# Designing a minibinder against a Nitrospina carrier protein

The target was a carrier domain-containing protein from Nitrospina sp., possibly just one domain of it.

Target sequence: MSNVEIDREKIVSELIHFFQTEFPNPGIELTRTSDLPSLFLIDSLRVLTTVIHLEQQFGISLVESDINADIFQNIESLTNFVLTKLSTT

Starting binder sequence: MEEVFREAEREFGIRISPEDKAEIERNARKLHRRASDPEKFFPLFMVMLRMDAAAMAADPGVTEADRKRHRMNYMTARAFQQVIRENSN

The two are predicted to dock like this:
């Protein structure tokens, strides 16, 4: 398993833990393809909380143009975004 | 913090329950505690809230619960602003 694949696995795991801890949704199995907008990210406070967490946990910086429906679609999209940010900083 | 709640009650024509006031203040202080740069995140939160309001205006499926959640988040943003001011003096 390559270092990128190991980093991806760690990021996925950390994000799943974050959503389950921060936005409890009992009875819902959270997977990397689960629809975040409908299940967890239902309002701006939750989105902002997530943005703050991404910056703090991964040491990345987000700007307004980064915040869009595509990156918050599911854990996989969010993980890809984090990896992209880490590779360009 | 009393001024934030008085202004919101006047603006929305509502009375804010003690439970809702406590939740708003708790979330605002949590945002401030977590954010490495609160001055960055307050304007971002306001942008997100304006986008939410526009989306709600265009969505015939918006419920009263959705409207209340938006009001709560708006009040949380204003409370966050007040916490920032308090910690700048």
């Amino acid at each position: 398993m390559s270092n990128v694949e190991i980093d991806r696995e760690k990021i996925v795991s950390e994000l799943i833990h974050f959503f389950q801890t921060e936005f409890p949704n009992p009875g819902i199995e959270l997977t990397r393809t689960s629809d975040l907008p409908s299940l967890f990210l239902i309002d701006s406070l939750r989105v902002l909380t997530t943005v703050i967490h991404l910056e703090q946990q991964f040491g990345i910086s987000l700007v307004e143009s980064d915040i869009n429906a595509d990156i918050f679609q599911n854990i996989e999209s969010l993980t890809n975004f984090v990896l992209t940010k880490l590779s360009t900083t | 913090m009393e001024e934030v709640f008085r202004e919101a009650e006047r603006e929305f024509g509502i009375r804010i329950s003690p439970e809702d006031k406590a939740e708003i203040e708790r979330n605002a202080r949590k945002l401030h505690r977590r954010a490495s740069d609160p001055e960055k995140f307050f304007p971002l939160f306001m942008v997100m809230l304006r986008m939410d309001a526009a989306a709600m205006a265009a969505d015939p499926g918006v419920t009263e619960a959705d409207r209340k959640r938006h009001r709560m988040n708006y009040m949380t943003a204003r409370a966050f602003q007040q916490v920032i001011r308090e910690n700048s003096n």

All structures and effects described here came from computational prediction, and real binding may differ.

## The binder's periphery and central helix

The first candidate changed binder Ala8 to Leu and ranked about level with the parent sequence, meaning the best design so far, which was replaced only when a candidate beat it. Neither side chain at this helix 1 position made a steady contact with the target.

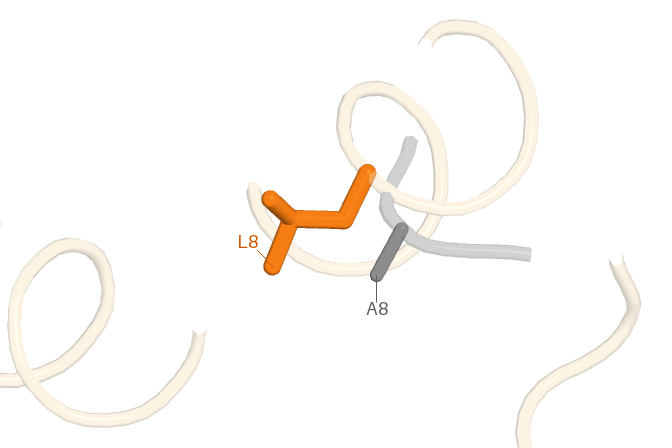
Ala8 to Leu, with no target residue near enough to draw; close-ups show old side chains in gray, new ones in orange and target residues in blue. Here and below, any dashes link polar atoms that lie close in one sampled model; the text counts only contacts that most of the models share.

Changing Ser36 to Asn left computed binding essentially unchanged. In this binder loop, serine had only grazed target Glu55, and asparagine grazed Glu55 and Gln56. Binder Phe41 also reached target Val51, to no evident benefit.

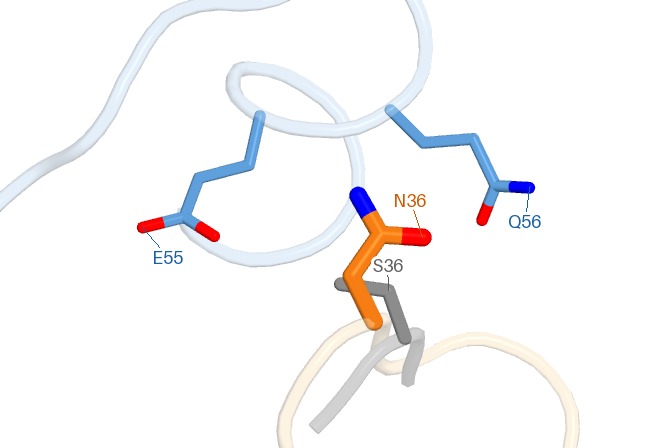
Ser36 to Asn, beside target Glu55 and Gln56.

Met48 to Arg, together with Asn73 to Lys, was predicted to impair binding severely. Met48, on the binder's helix 3, had rested against target Val47, Leu48 and Ile67, with a backbone hydrogen bond to Ser44. Asn73, on helix 4, had lain at the fringe of target Asp43, Ser44 and Leu45. The candidate could not be placed reliably on the target, so its contacts were uncertain. Burying a charge in a hydrophobic patch was a plausible cause, although the lysine may have contributed.

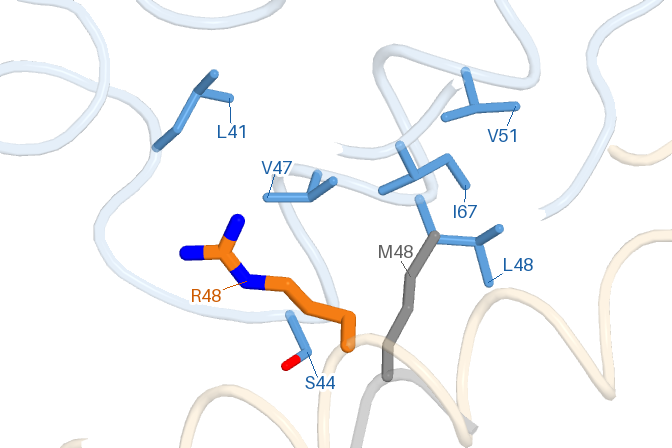
Met48 to Arg, among target Ser44, Val47, Leu48 and Ile67.

With Lys30 to Ile and Ser36 to Arg, predicted binding stayed much the same. Helix 2 lost the salt bridge from Lys30 to target Glu22, while Arg36 formed one with target Glu55 and hydrogen-bonded to the backbone of Ile60. The loss and gain may have cancelled, or both sites may have mattered little.

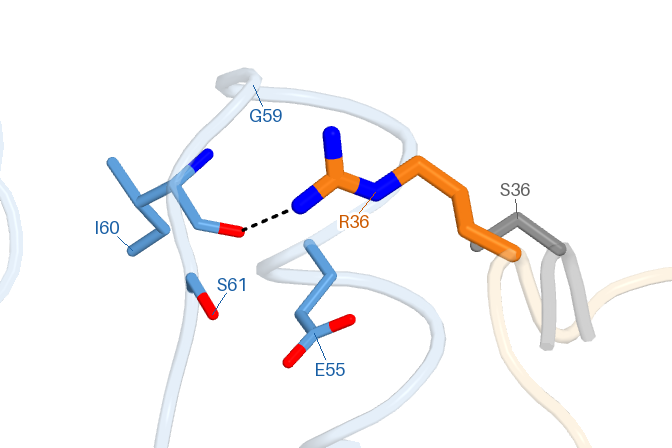
Ser36 to Arg, near target Glu55 and Ile60.

## Helix 3, from target Ser44 to Glu55

The next candidate combined Met48 to Leu with Leu49 to Pro and scored far below the parent sequence. The new leucine touched only target Ser44, giving up methionine's hydrophobic partners, and binder Leu31 slipped off target Leu45 and Leu48 onto Thr49. Position 49 still just brushed target Ser44. Proline lacks the backbone NH needed within a helix and may have distorted helix 3, so the leucine could not be judged separately.

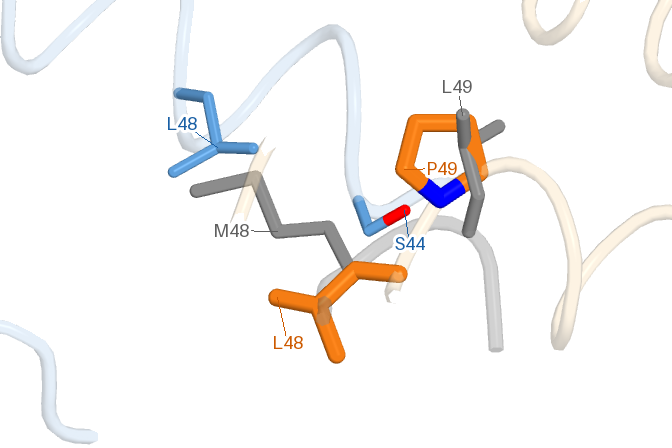
Met48 to Leu and Leu49 to Pro, near target Ser44 and Leu48, with the old binder laid onto the new pose.

Computed binding went down when Lys40 alone was changed to Leu. The lysine had formed a salt bridge with target Glu55 and hydrogen bonds to Ser61 and the backbone of Leu62. Leucine made no lasting contact, and binder Leu44 also came away from target Leu48 and Glu64. This cluster of oxygen atoms appeared to need a long, positively charged hydrogen-bond donor.

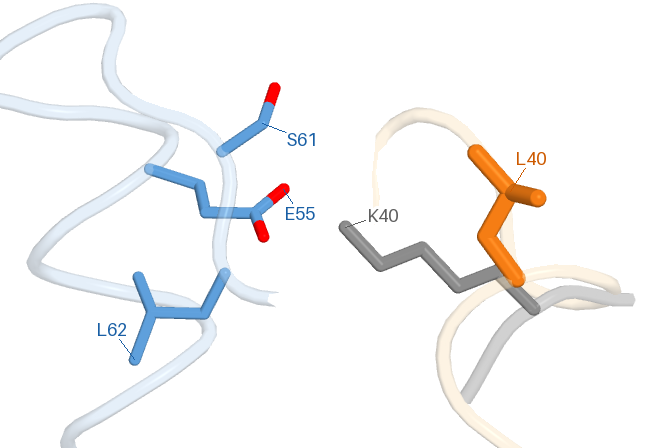
Lys40 to Leu, facing target Glu55, Ser61 and Leu62.

Phe41 to Lys, paired with Leu49 to Glu, ranked worse than the parent sequence. Like the phenylalanine, Lys41 lay against target Leu48 and Ile52, and it turned the contact with Glu55 into a salt bridge. Binder Glu49 hydrogen-bonded to target Ser44. However, binder Lys40 lost its whole polar network, suggesting that the adjacent lysines competed for the same glutamate.

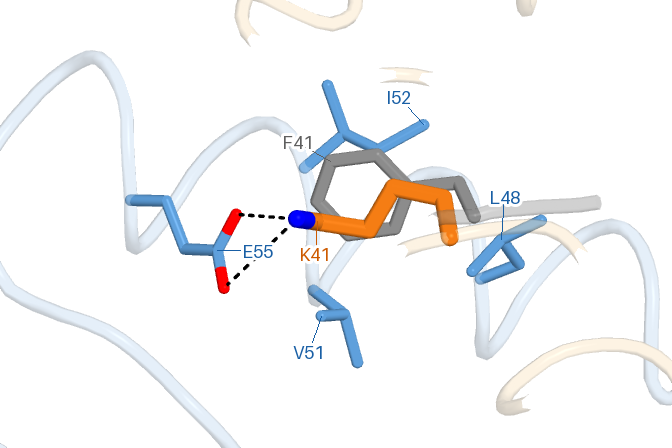
Phe41 to Lys, against target Leu48, Ile52 and Glu55.

Predicted binding was also weaker for Phe41 to Leu with Leu49 to Phe. Leu41 kept target Leu48 and Ile52 but no longer reached Glu55, and the larger ring at 49 still only skimmed target Ser44. Despite some new contacts elsewhere, binder Leu44 left target Leu48 and binder Met48 lost its backbone hydrogen bond. Either change could have been responsible.

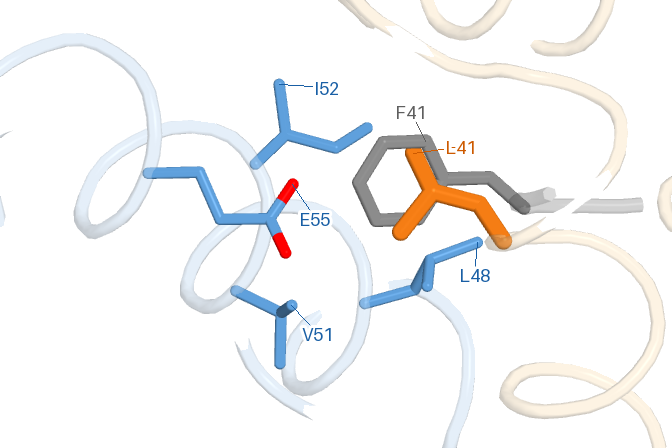
Phe41 to Leu, beside target Leu48, Ile52 and Glu55.

## Around target Ile42 to Leu45

Changing Phe45 to Met and Arg69 to Asn sent computed binding sharply down. The ring of Phe45 had covered target Ser44, Leu45 and Leu48, whereas methionine reached only Leu48. On helix 4, Asn69 traded arginine's packing against target Ile42 and Asp43 for a hydrogen bond to Asp43. Binder Asn27 and Leu31 also lost contacts with the target's leucines. The broad ring may have helped seat both helices 2 and 3, but its role was not isolated.

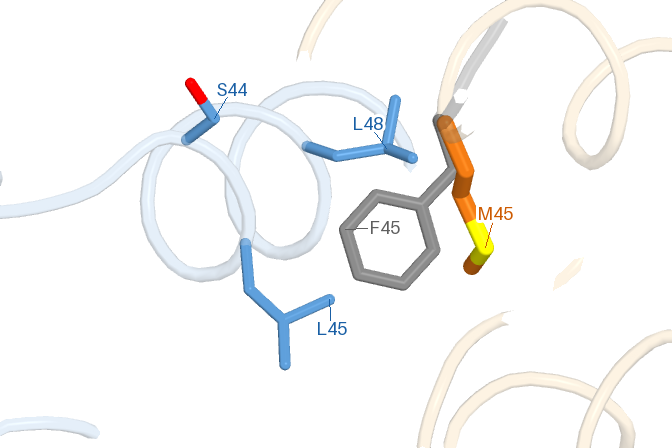
Phe45 to Met, over target Ser44, Leu45 and Leu48.

On its own, Arg69 to Tyr was predicted to impair binding. Tyrosine lay against target Asp43 and hydrogen-bonded to it, but lost Ile42. Arginine's reach, or its positive charge near the aspartate, was probably worth more than the new bond.

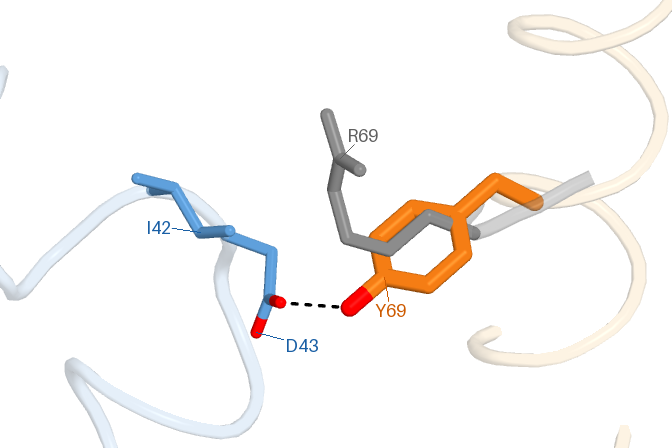
Arg69 to Tyr, next to target Ile42 and Asp43.

## Target Glu64 and the neighbouring hydrophobic patch

The candidate with binder Val47 to Tyr scored above the parent sequence and replaced it. Both residues leaned from helix 3 onto target Glu64, and binder Met48 actually lost its backbone hydrogen bond to target Ser44. The contacts thus offered no clear explanation, though a ring could plausibly cover more of the glutamate's side chain.

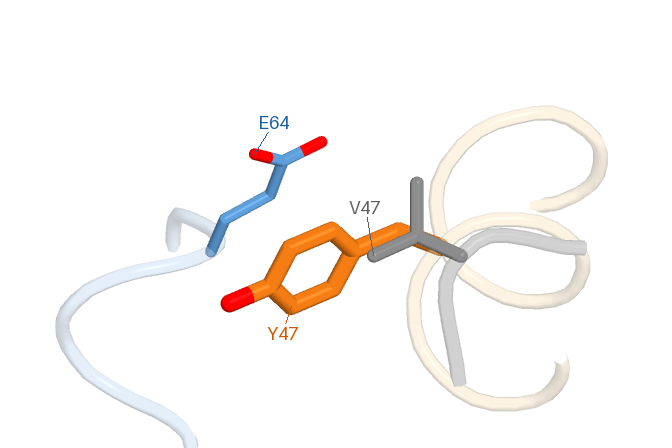
Val47 to Tyr, against target Glu64.

On that new parent sequence, binder Ala22 to Glu and Met48 to Ile were together predicted to improve binding, and both were carried forward. Position 22, in helix 2, had no steady target contact before or after. Ile48 kept methionine's partners, target Val47, Leu48 and Ile67, and added packing on Ser44. Binder Leu49 settled against that serine too, while binder Asp52 lost its hydrogen bond to it. A snugger fit of the branched isoleucine was the likelier explanation, although it was not tested alone.

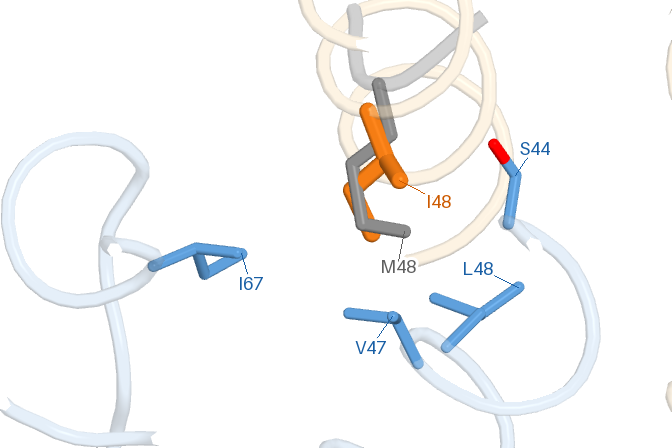
Met48 to Ile, among target Ser44, Val47, Leu48 and Ile67.

Leu44 to Arg with Tyr47 to Arg gave weaker predicted binding. Both old side chains had rested on target Glu64, and both arginines formed salt bridges with it. Arg44 also reached target Glu55 and the backbone of Leu62, while binder Lys40 lost its hydrogen bonds to Ser61 and Leu62. The extra positive charges may have crowded an already satisfied site, and removing the tyrosine ring may have added to the cost.

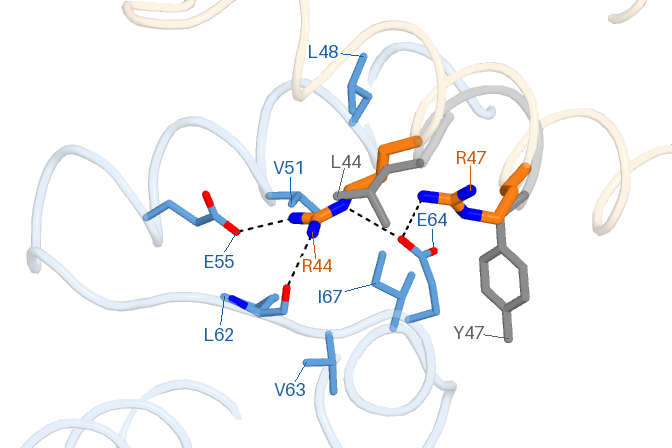
Leu44 to Arg and Tyr47 to Arg, near target Glu55, Leu62 and Glu64.

## The flanks of the central helix

Reversing a charge with binder Glu7 to Arg made no appreciable difference to the ranking. Like position 8, this helix 1 site held no steady contact with the target in either form.

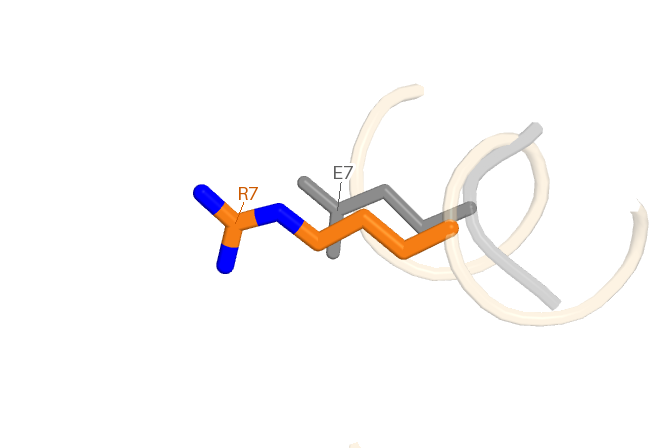
Glu7 to Arg, with no target residue close enough to be shown.

Computed binding went down with Leu49 to Ala and Arg69 to Lys. Alanine retained only a glancing contact with target Ser44, where leucine had packed, while lysine lay against target Asp43 much as arginine had. The smaller side chain at 49 was the more visible loss, but lysine may also have been an imperfect substitute.

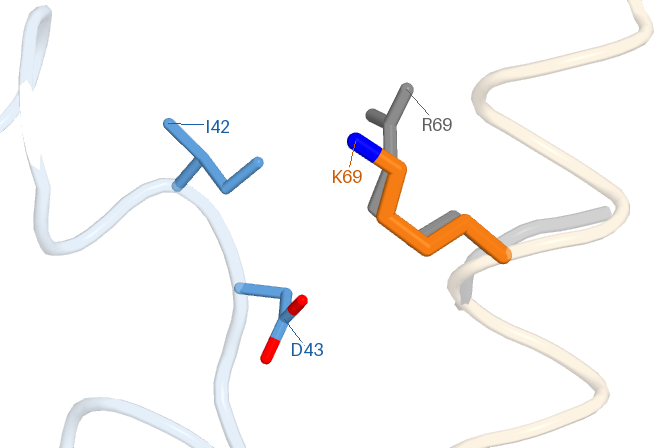
Arg69 to Lys, beside target Ile42 and Asp43.

A candidate carrying Leu31 to Phe and Tyr47 to Leu ranked far worse. From helix 2, Phe31 kept target Leu45 and Leu48 and added Thr49 and Ile52, while Leu47 kept target Glu64 and added Ile67. Yet binder Phe41 lost target Leu48, binder Ile48 lost target Ile67, and binder Asn73 lost target Asp43. The new side chains may have gained their contacts by displacing better-fitting neighbours.

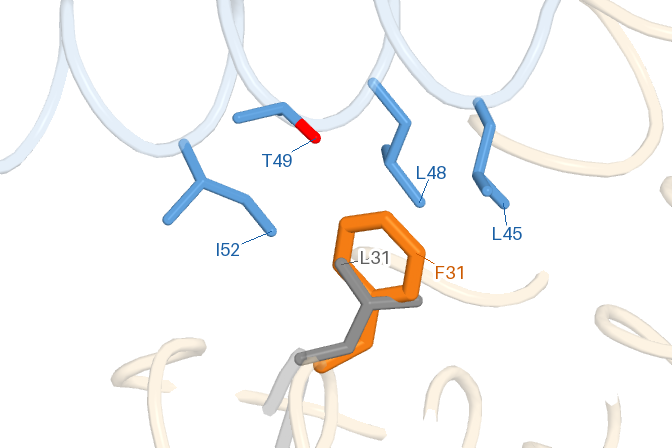
Leu31 to Phe, over target Leu45, Leu48, Thr49 and Ile52.

Phe41 to Asn together with Asp52 to Phe made predicted binding stronger, and both changes were kept. Asn41 gave up target Leu48 but stayed on Ile52 and hydrogen-bonded to Glu55, leaving the network of binder Lys40 intact. Further along helix 3, Asp52 had by then hardly touched target Ser44, whereas Phe52 spread across Ile42, Asp43, Ser44 and Val47. Binder Leu31 and Ala35 also closed onto target Ile52, and binder Ser36 hydrogen-bonded to Gln56. Replacing a negative charge near target Asp43 with a broad ring plausibly helped, but the two changes could not be separated.

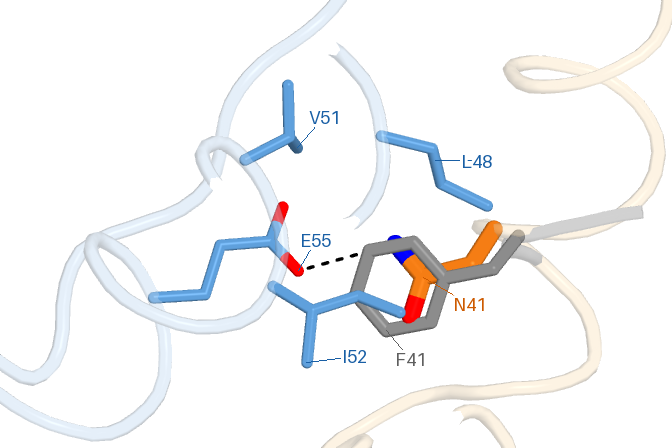
Phe41 to Asn, near target Leu48, Ile52 and Glu55.

## What the target wants from a binder

That candidate was the best overall. It carried Ala22 to Glu, Phe41 to Asn, Val47 to Tyr, Met48 to Ile and Asp52 to Phe, ranked far above the starting design, and had a confidently predicted interface.

Final binder sequence: MEEVFREAEREFGIRISPEDKEEIERNARKLHRRASDPEKNFPLFMYILRMFAAAMAADPGVTEADRKRHRMNYMTARAFQQVIRENSN

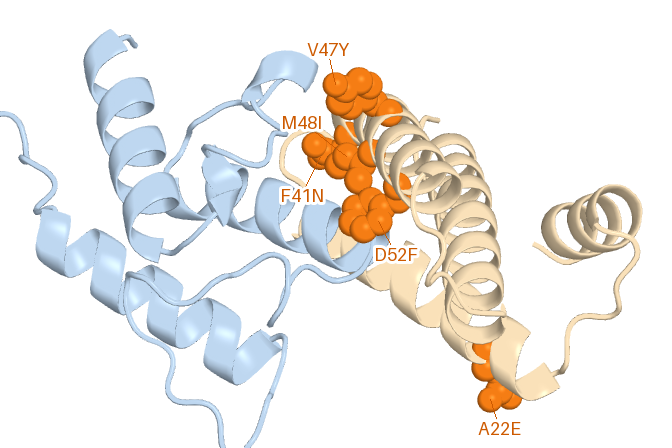
The final complex, with the target in pale blue, the binder in pale orange and side chains that differ from the start as orange spheres.

The predictions favored a hydrophobic centre, supplied mainly by helix 3. In the best design, binder Leu31 and Phe45 covered target Leu45 and Leu48, binder Ile48 fitted against target Val47, Leu48 and Ile67, and binder Phe52 lay across target Ile42 to Ser44 and Val47. Every candidate that replaced binder Leu49 ranked worse, although each also carried a second change.

Around that centre, the predictions favored a few well-placed partners for the target's acidic residues. The clearest evidence, from single changes, supported binder Lys40 at target Glu55, Ser61 and Leu62, binder Tyr47 on Glu64, and binder Arg69 beside Asp43. Position 41 did not have to be aromatic, since a neutral hydrogen-bond donor served there alongside Phe52. Binder positions 7, 8, 30 and 36 tolerated the changes tried.

Judging from paired changes, the predictions disfavored a charge at binder position 48, proline within helix 3, extra positive residues crowding Lys40, and added bulk at 31 combined with loss of Tyr47. New salt bridges and packing tended not to pay when they displaced contacts that already fitted this target.